# Editing a minibinder against a DUF2087 domain-containing protein

The target was a DUF2087 domain-containing protein from Actinomycetota, possibly a single domain of the full protein. Its site combined a helical surface with loops near both ends of the chain.

Target sequence: MTEQIDQFFNPDGTLISIPVKSAKKIAVLLHIARDLSPTAKYPEKELNAIIAKYHDDTAAIRRHMIEYGILERDSESVYWVSVNS

Starting 69-residue minibinder: QALPAWNGRTIVMNLREEPDPRRALRRAKRAYARGEPLRLPADGRLYRPVLIVRLKDGSTHVLLVEVPQ

Co-folded model of the target and the binder:
Amino acid sequence: MTEQIDQFFNPDGTLISIPVKSAKKIAVLLHIARDLSPTAKYPEKELNAIIAKYHDDTAAIRRHMIEYGILERDSESVYWVSVNS
Amino acid sequence: QALPAWNGRTIVMNLREEPDPRRALRRAKRAYARGEPLRLPADGRLYRPVLIVRLKDGSTHVLLVEVPQ
Repeated sequence: MTEQIDQFFNPDGTLISIPVKSAKKIAVLLHIARDLSPTAKYPEKELNAIIAKYHDDTAAIRRHMIEYGILERDSESVYWVSVNS
Repeated sequence: QALPAWNGRTIVMNLREEPDPRRALRRAKRAYARGEPLRLPADGRLYRPVLIVRLKDGSTHVLLVEVPQ
């Protein structure tokens, strides 16, 4: 029913590791994505700065977020939260 | 303003797995838009929805942060 994700983060809020299983991975990715405004667009450098607060491998996080459809991007590497309201 | 460091319970709900997914989505969307908490039947606790995302497989997920006592 729900995924509790507190176990995947250090006390300072950084990510311990990227989970392997999809349900836990999605939950971790969504936690990171909470720092993003659903009405804003983020050039890749700005998105990296936000992700870097949680995890050093910003490219891996961006790739996972795109693959699941949490984020979308254009041909200019500008990202936004996928809103399907 | 982000609330990333709350040390209480943080959960993600997959609405596809809810008994009534349509109702769960309506409740989550309304609470999210209004900044209001939701009481979850499973544990009786109050949560604030902070993100709602529909994934490529069509499932909708809600990130919920427990409201402090």

The binder's first strand paired with the backbone of target Glu3 and Ile5. Its third and fourth strands covered a nonpolar patch formed by target Ile26, Leu30, Ala33 and Ile70, bordered by His31 and Arg34. All structures were modelled, and all effects on binding were predicted by scoring those models, not measured. Each candidate was made from the best design so far, called the baseline, and compared with it.

1. P4E/Y32N was predicted to be tolerated, leaving binding about the same. Binder Pro4, in a loop, and Tyr32, in the helix, had only grazed target Arg34 and Pro38, respectively, and neither replacement found a steady partner. These peripheral contacts appeared dispensable, and the starting design remained the baseline.

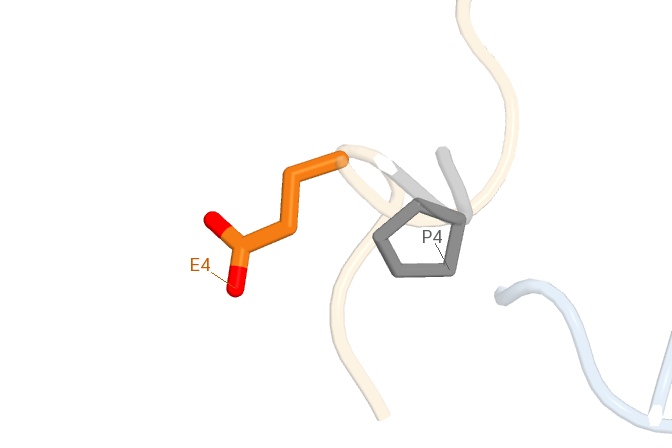
P4E is shown with the old binder laid onto the new pose, the old side chain gray and the new orange; target residues, blue in close-ups, are too distant to appear here. Each close-up shows one of several predicted models, with close polar atoms joined by dashes; the text counts only contacts that most of the models share.

2. T10K/N14I/K56Y came out far behind in the prediction. On the binder's first strand, Thr10 had paired with target Ile5 and Asn14 had brushed Met1. Binder loop residue Lys56 had hydrogen-bonded to the backbone of target Ile66 and Tyr68. A bulky tyrosine may have fitted poorly there, but the candidate had no reliable pose from which to assign blame.

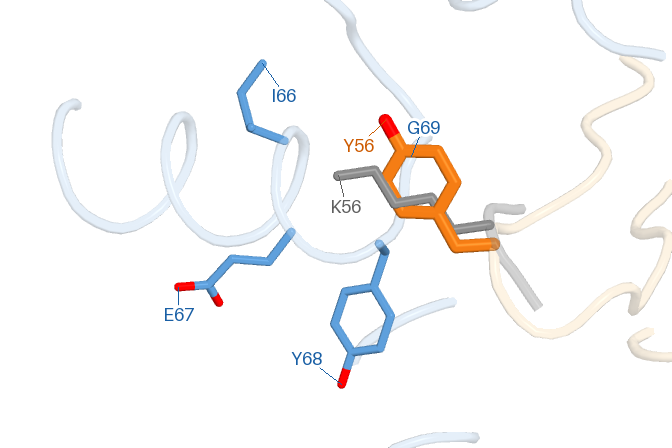
K56Y is shown with target Ile66, Glu67, Tyr68 and Gly69.

3. R54E/H61F was far inferior by the score. Binder Arg54, on the third strand, had rested against target Asn84, while His61, on the fourth, had covered target Ile26 and Leu30. No dependable placement emerged, so the charge reversal could not be separated from the change to a larger, nonpolar ring.

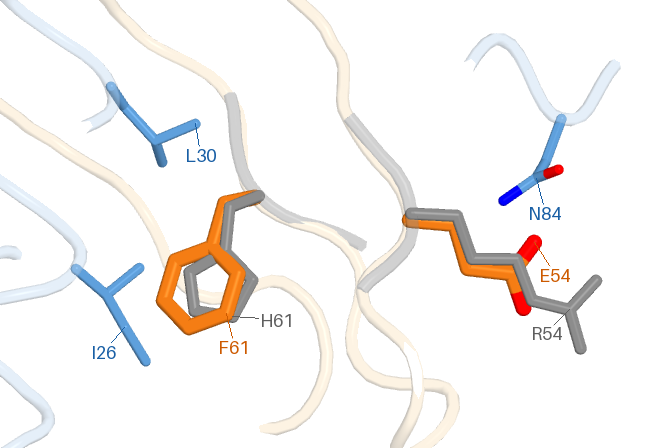
R54E and H61F are shown with target Ile26, Leu30 and Asn84.

4. With A42S/V65E, computed binding went up. Binder loop position 42 had no stable target contact before or after. On the fourth strand, Val65 had scarcely reached target Arg34, whereas Glu65 formed a salt bridge with it. Charge pairing was the likelier explanation, although the edits were not tested separately. Both entered the baseline.

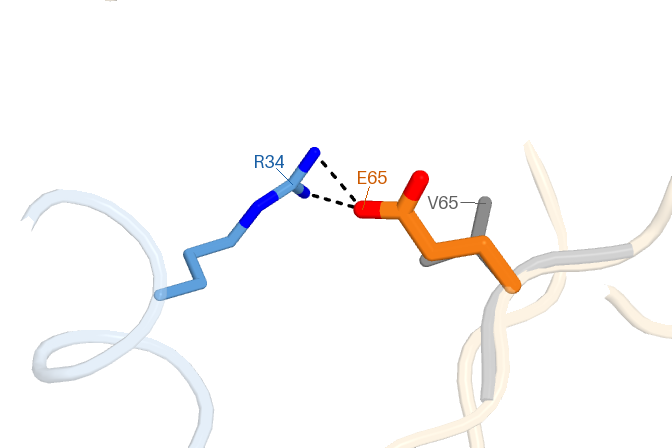
V65E is shown with target Arg34.

5. L3R/I11L came out about level in the prediction. Binder loop residue Leu3 had lain against target Gly13, Thr14, Lys53 and Tyr54, while Arg3 sat near the like charge of target Arg34. On the first strand, Leu11 kept isoleucine's contact with target Gln4 but not Thr2. The contacts did not explain why these changes cost so little, and neither edit was kept.

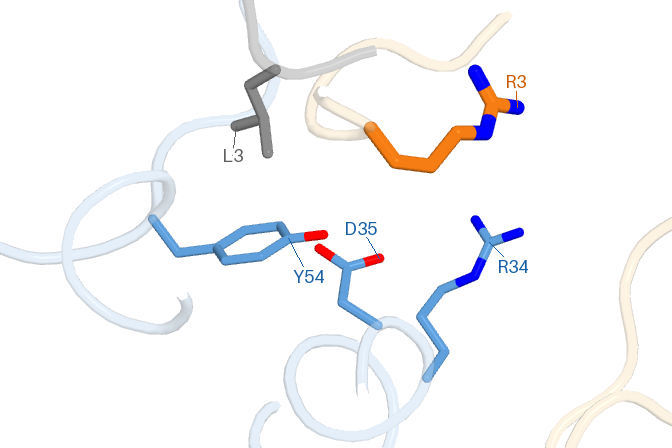
L3R is shown with target Arg34, Asp35 and Tyr54, with the old binder laid onto the new pose.

6. L55A/L63Y was predicted to be severely damaging. Binder Leu55, on the third strand, had nestled among target Ile26, Tyr68 and Ile70, and Leu63, on the fourth, had met target His31 and Arg34. Alanine may have left a gap, or tyrosine may have crowded the target's helix, but the pose was too uncertain to tell.

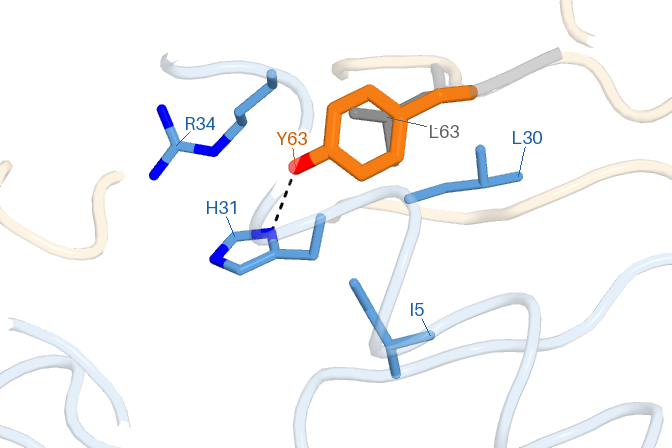
L63Y is shown with target Ile5, Leu30, His31 and Arg34.

7. W6H/N14M/R54S sent computed binding sharply down. Binder loop residue Trp6 had leaned on target Ile5, Asp6 and His31, which the smaller histidine only skimmed. Binder Met14 preserved a backbone hydrogen bond to target Met1, and position 54 made only glancing contacts before and after. Losing the broad indole surface was a plausible but unproven cause.

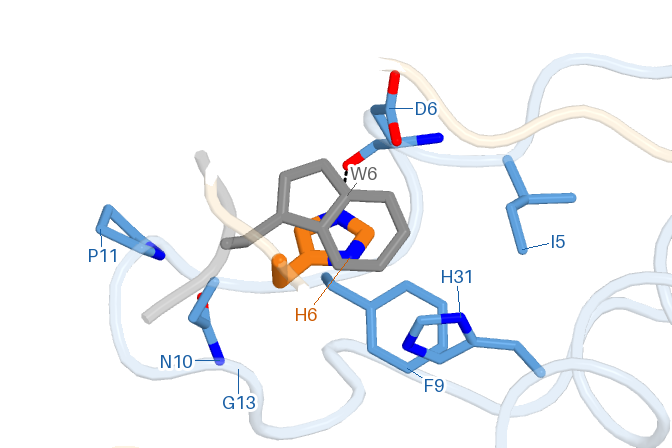
W6H is shown with target residues including Ile5, Asp6, Phe9 and His31.

8. I11L/E17K/V50I was superior by the score. Binder Leu11 again held target Gln4 and released Thr2. Loop residue Lys17 lay against target Met1, as glutamate had, and third-strand Ile50 touched target Arg34 as lightly as valine had. These contacts offered no clear reason for the gain. All three edits were carried forward.

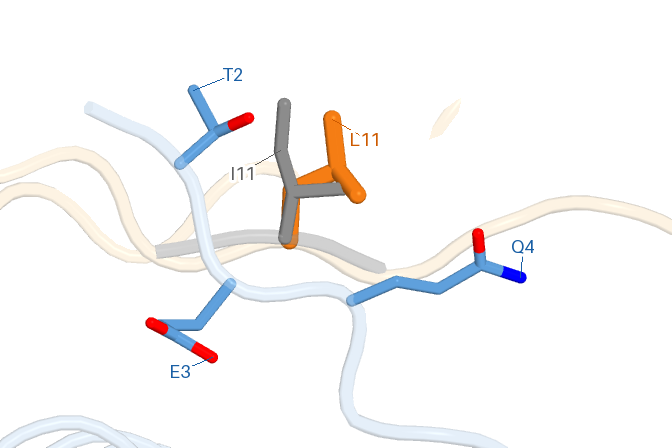
I11L is shown with target Thr2, Glu3 and Gln4.

9. I50V/E65V came out behind the baseline in the prediction. Restoring the binder's two valines removed both the salt bridge from position 65 and the faint contact from position 50 to target Arg34. Binder Val53 also lost contact with target Ile70. The result supported the value of the salt bridge, again without isolating it.

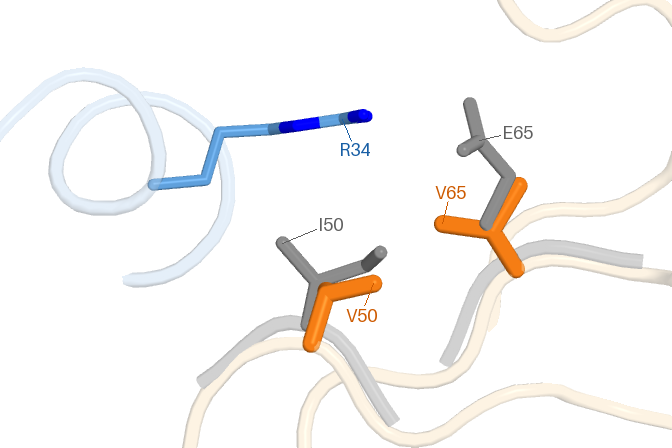
E65V and I50V are shown with target Arg34.

10. V12W/L63W was predicted to be highly damaging. Binder Val12 had paired with the backbone of target Glu3 and fitted against Ala27 and Leu30. In a shifted pose, binder Trp12 met target Leu30 and Arg34, while Trp63 reached target Ala33, Arg34 and Pro38. The first strand lost its pairing with target Glu3 and Ile5, suggesting that the original arrangement could not hold the added bulk.

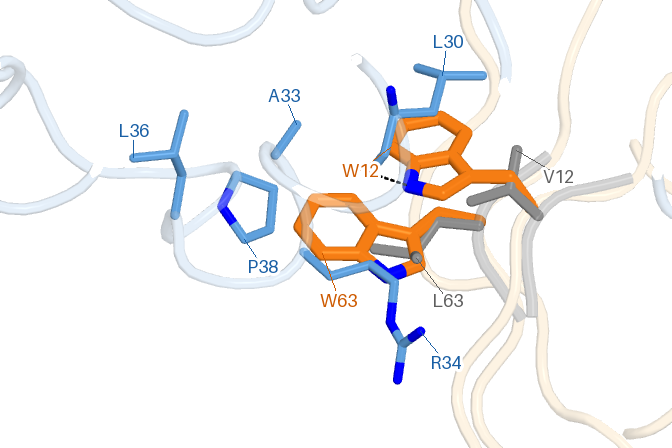
V12W and L63W are shown with target Leu30, Ala33, Arg34 and Pro38, with the old binder laid onto the new pose.

11. With T10K/V12Q, computed binding went down steeply. Both binder positions kept their backbone pairing, and Lys10 exchanged threonine's hydrogen bonds to target Asp6 for a salt bridge. Binder Gln12, however, touched target Ala27 without Leu30. A polar amide probably suited this nonpolar spot poorly, though Lys10, also present in candidate 2, could have contributed.

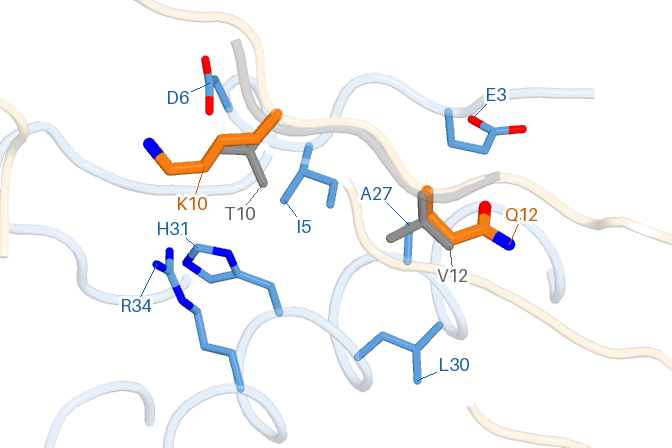
V12Q and T10K are shown with target residues including Glu3, Asp6, Ala27 and Leu30.

12. L3R/R54E/K56S was inferior by the score. Binder Arg3 gained only a light contact with target Tyr54, and Glu54 sat more loosely against target Asn84 than arginine had. Binder Ser56 hydrogen-bonded to the backbone of target Tyr68 and Gly69, but lost lysine's packing there and its bond to Ile66. Serine's shorter reach may have been part of the cost.

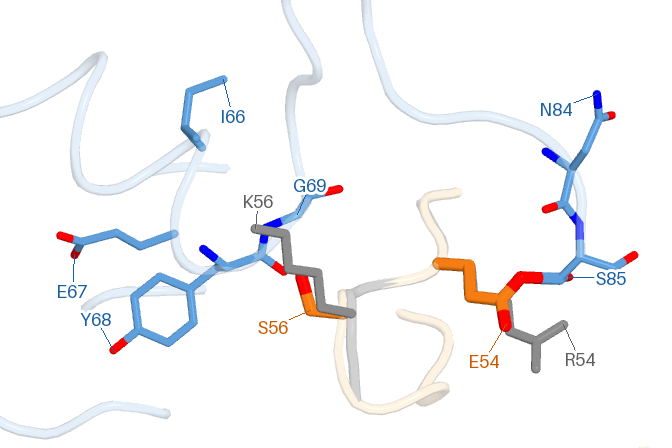
K56S and R54E are shown with target residues including Ile66, Tyr68, Gly69 and Asn84.

13. N7R/L40M was predicted to be advantageous. Neither binder position had previously held a steady contact. Loop residue Arg7 now formed a salt bridge with target Asp35 and lay along Arg34 despite their like charges, while second-strand Met40 merely brushed target Thr2. Binder Gly8 and Thr10 gained hydrogen bonds to target Arg34 and His31, respectively. This fuller engagement of the helix apparently outweighed lost first-strand contacts, including the pairing with target Ile5. Both edits joined the baseline.

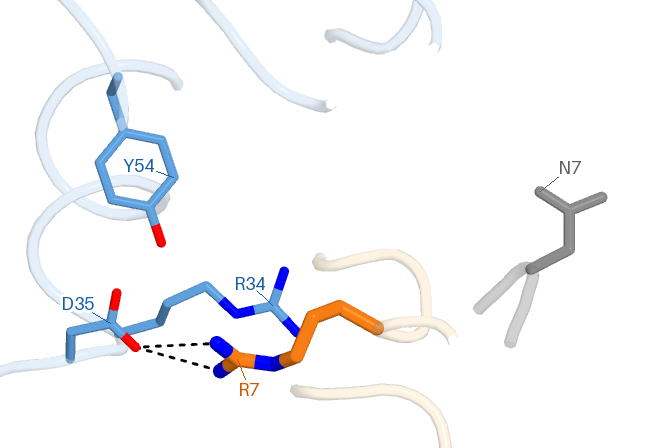
N7R is shown with target Arg34, Asp35 and Tyr54, with the old binder laid onto the new pose.

14. K17E/I52Q/L63E fell far behind in the prediction. Binder Glu17 added a hydrogen bond to target Met1, and third-strand Gln52 lost faint contacts with target Val83 and Asn84. Binder Glu63 bonded to target His31 and formed a salt bridge with Arg34, but no longer covered Leu30. Binder Arg7 also lost its bridge to target Asp35. The new polar bonds may not have repaid these losses and the cost of stripping water from a carboxylate.

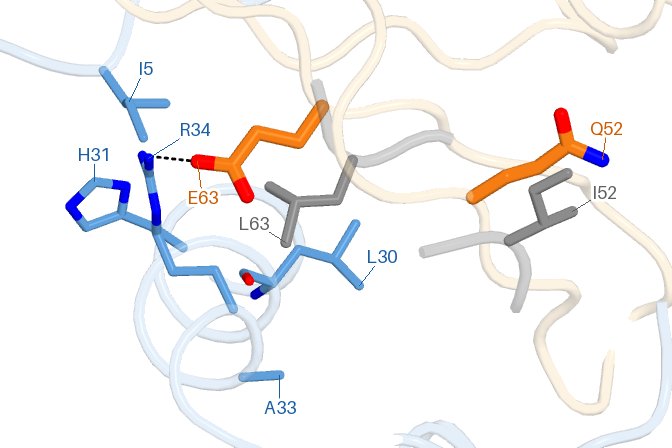
L63E and I52Q are shown with target Ile5, Leu30, His31, Ala33 and Arg34.

15. T10Q/R54S/E65Y was greatly inferior by the score. Binder Gln10 regained backbone pairing with target Ile5, but Ser54 lost target Asn84, and Tyr65 replaced the salt bridge to target Arg34 with a hydrogen bond and packing. The bridge from binder Arg7 to target Asp35 also disappeared. Restored strand pairing seemed a poor exchange for these charge pairs.

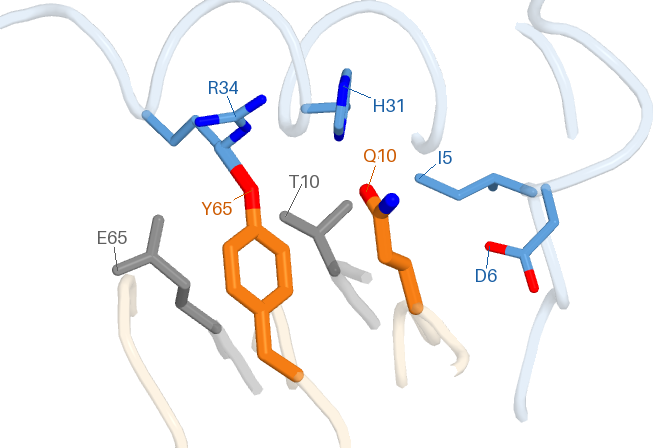
T10Q and E65Y are shown with target Ile5, Asp6, His31 and Arg34.

16. With R7W/R9H/S42N, all in binder loops, computed binding went down. Trp7 settled against target Gly13 and His31, giving up arginine's contacts with target Arg34 and Asp35. Binder His9 gained a hydrogen bond to target Asp6, position 42 stayed marginal, and binder Gly8 lost its bond to target Arg34. Release of the helix's charged end was the likely cause, and the baseline stood.

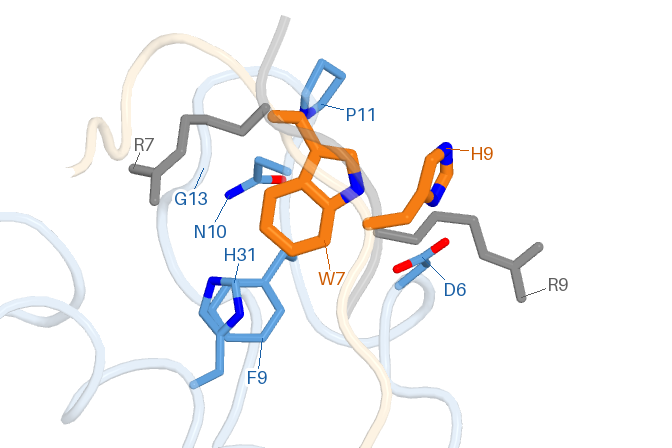
R7W and R9H are shown with target residues including Asp6, Gly13 and His31, with the old binder laid onto the new pose.

Candidate 13 was the best design overall and came out far ahead of the start in the prediction. It carried N7R/I11L/E17K/L40M/A42S/V50I/V65E, and its interface was modelled with confidence.

Final sequence: QALPAWRGRTLVMNLRKEPDPRRALRRAKRAYARGEPLRMPSDGRLYRPILIVRLKDGSTHVLLEEVPQ

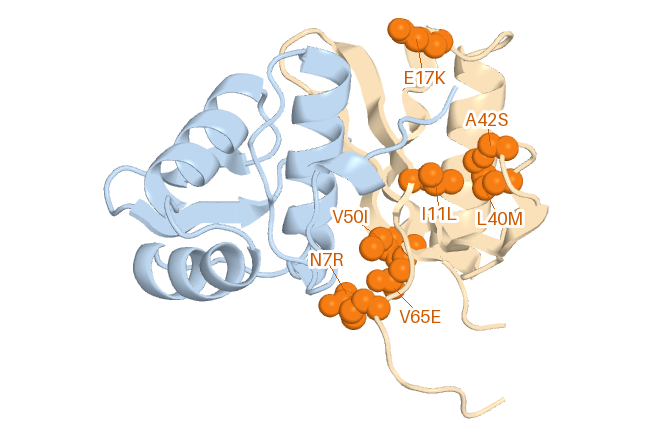
The whole final complex is shown with the target pale blue, the binder pale orange and the side chains that differ from the start as orange spheres.

The predictions favored a binder that covered the target's nonpolar patch with moderately sized side chains: Val12 on target Ala27 and Leu30, Leu55 on Ile26 and Ile70, Leu51 on Ala33, and His61 and Leu63 on Leu30. Backbone hydrogen bonds tied binder Val12 to target Glu3 and the long-chained binder Lys56 to target Tyr68. At the rim, they favored complementary charges, with glutamate at binder position 65 for target Arg34 and arginine at position 7 for target Asp35.

They disfavored candidates with bulky aromatic or polar residues at binder positions 12 and 63, smaller side chains at 6, 55 or 56, or replacements for Thr10 or Arg54. Because every candidate combined edits, these preferences remained inferences. Across the series, extra polar contacts did not raise predicted binding when central packing or the rim salt bridges were lost.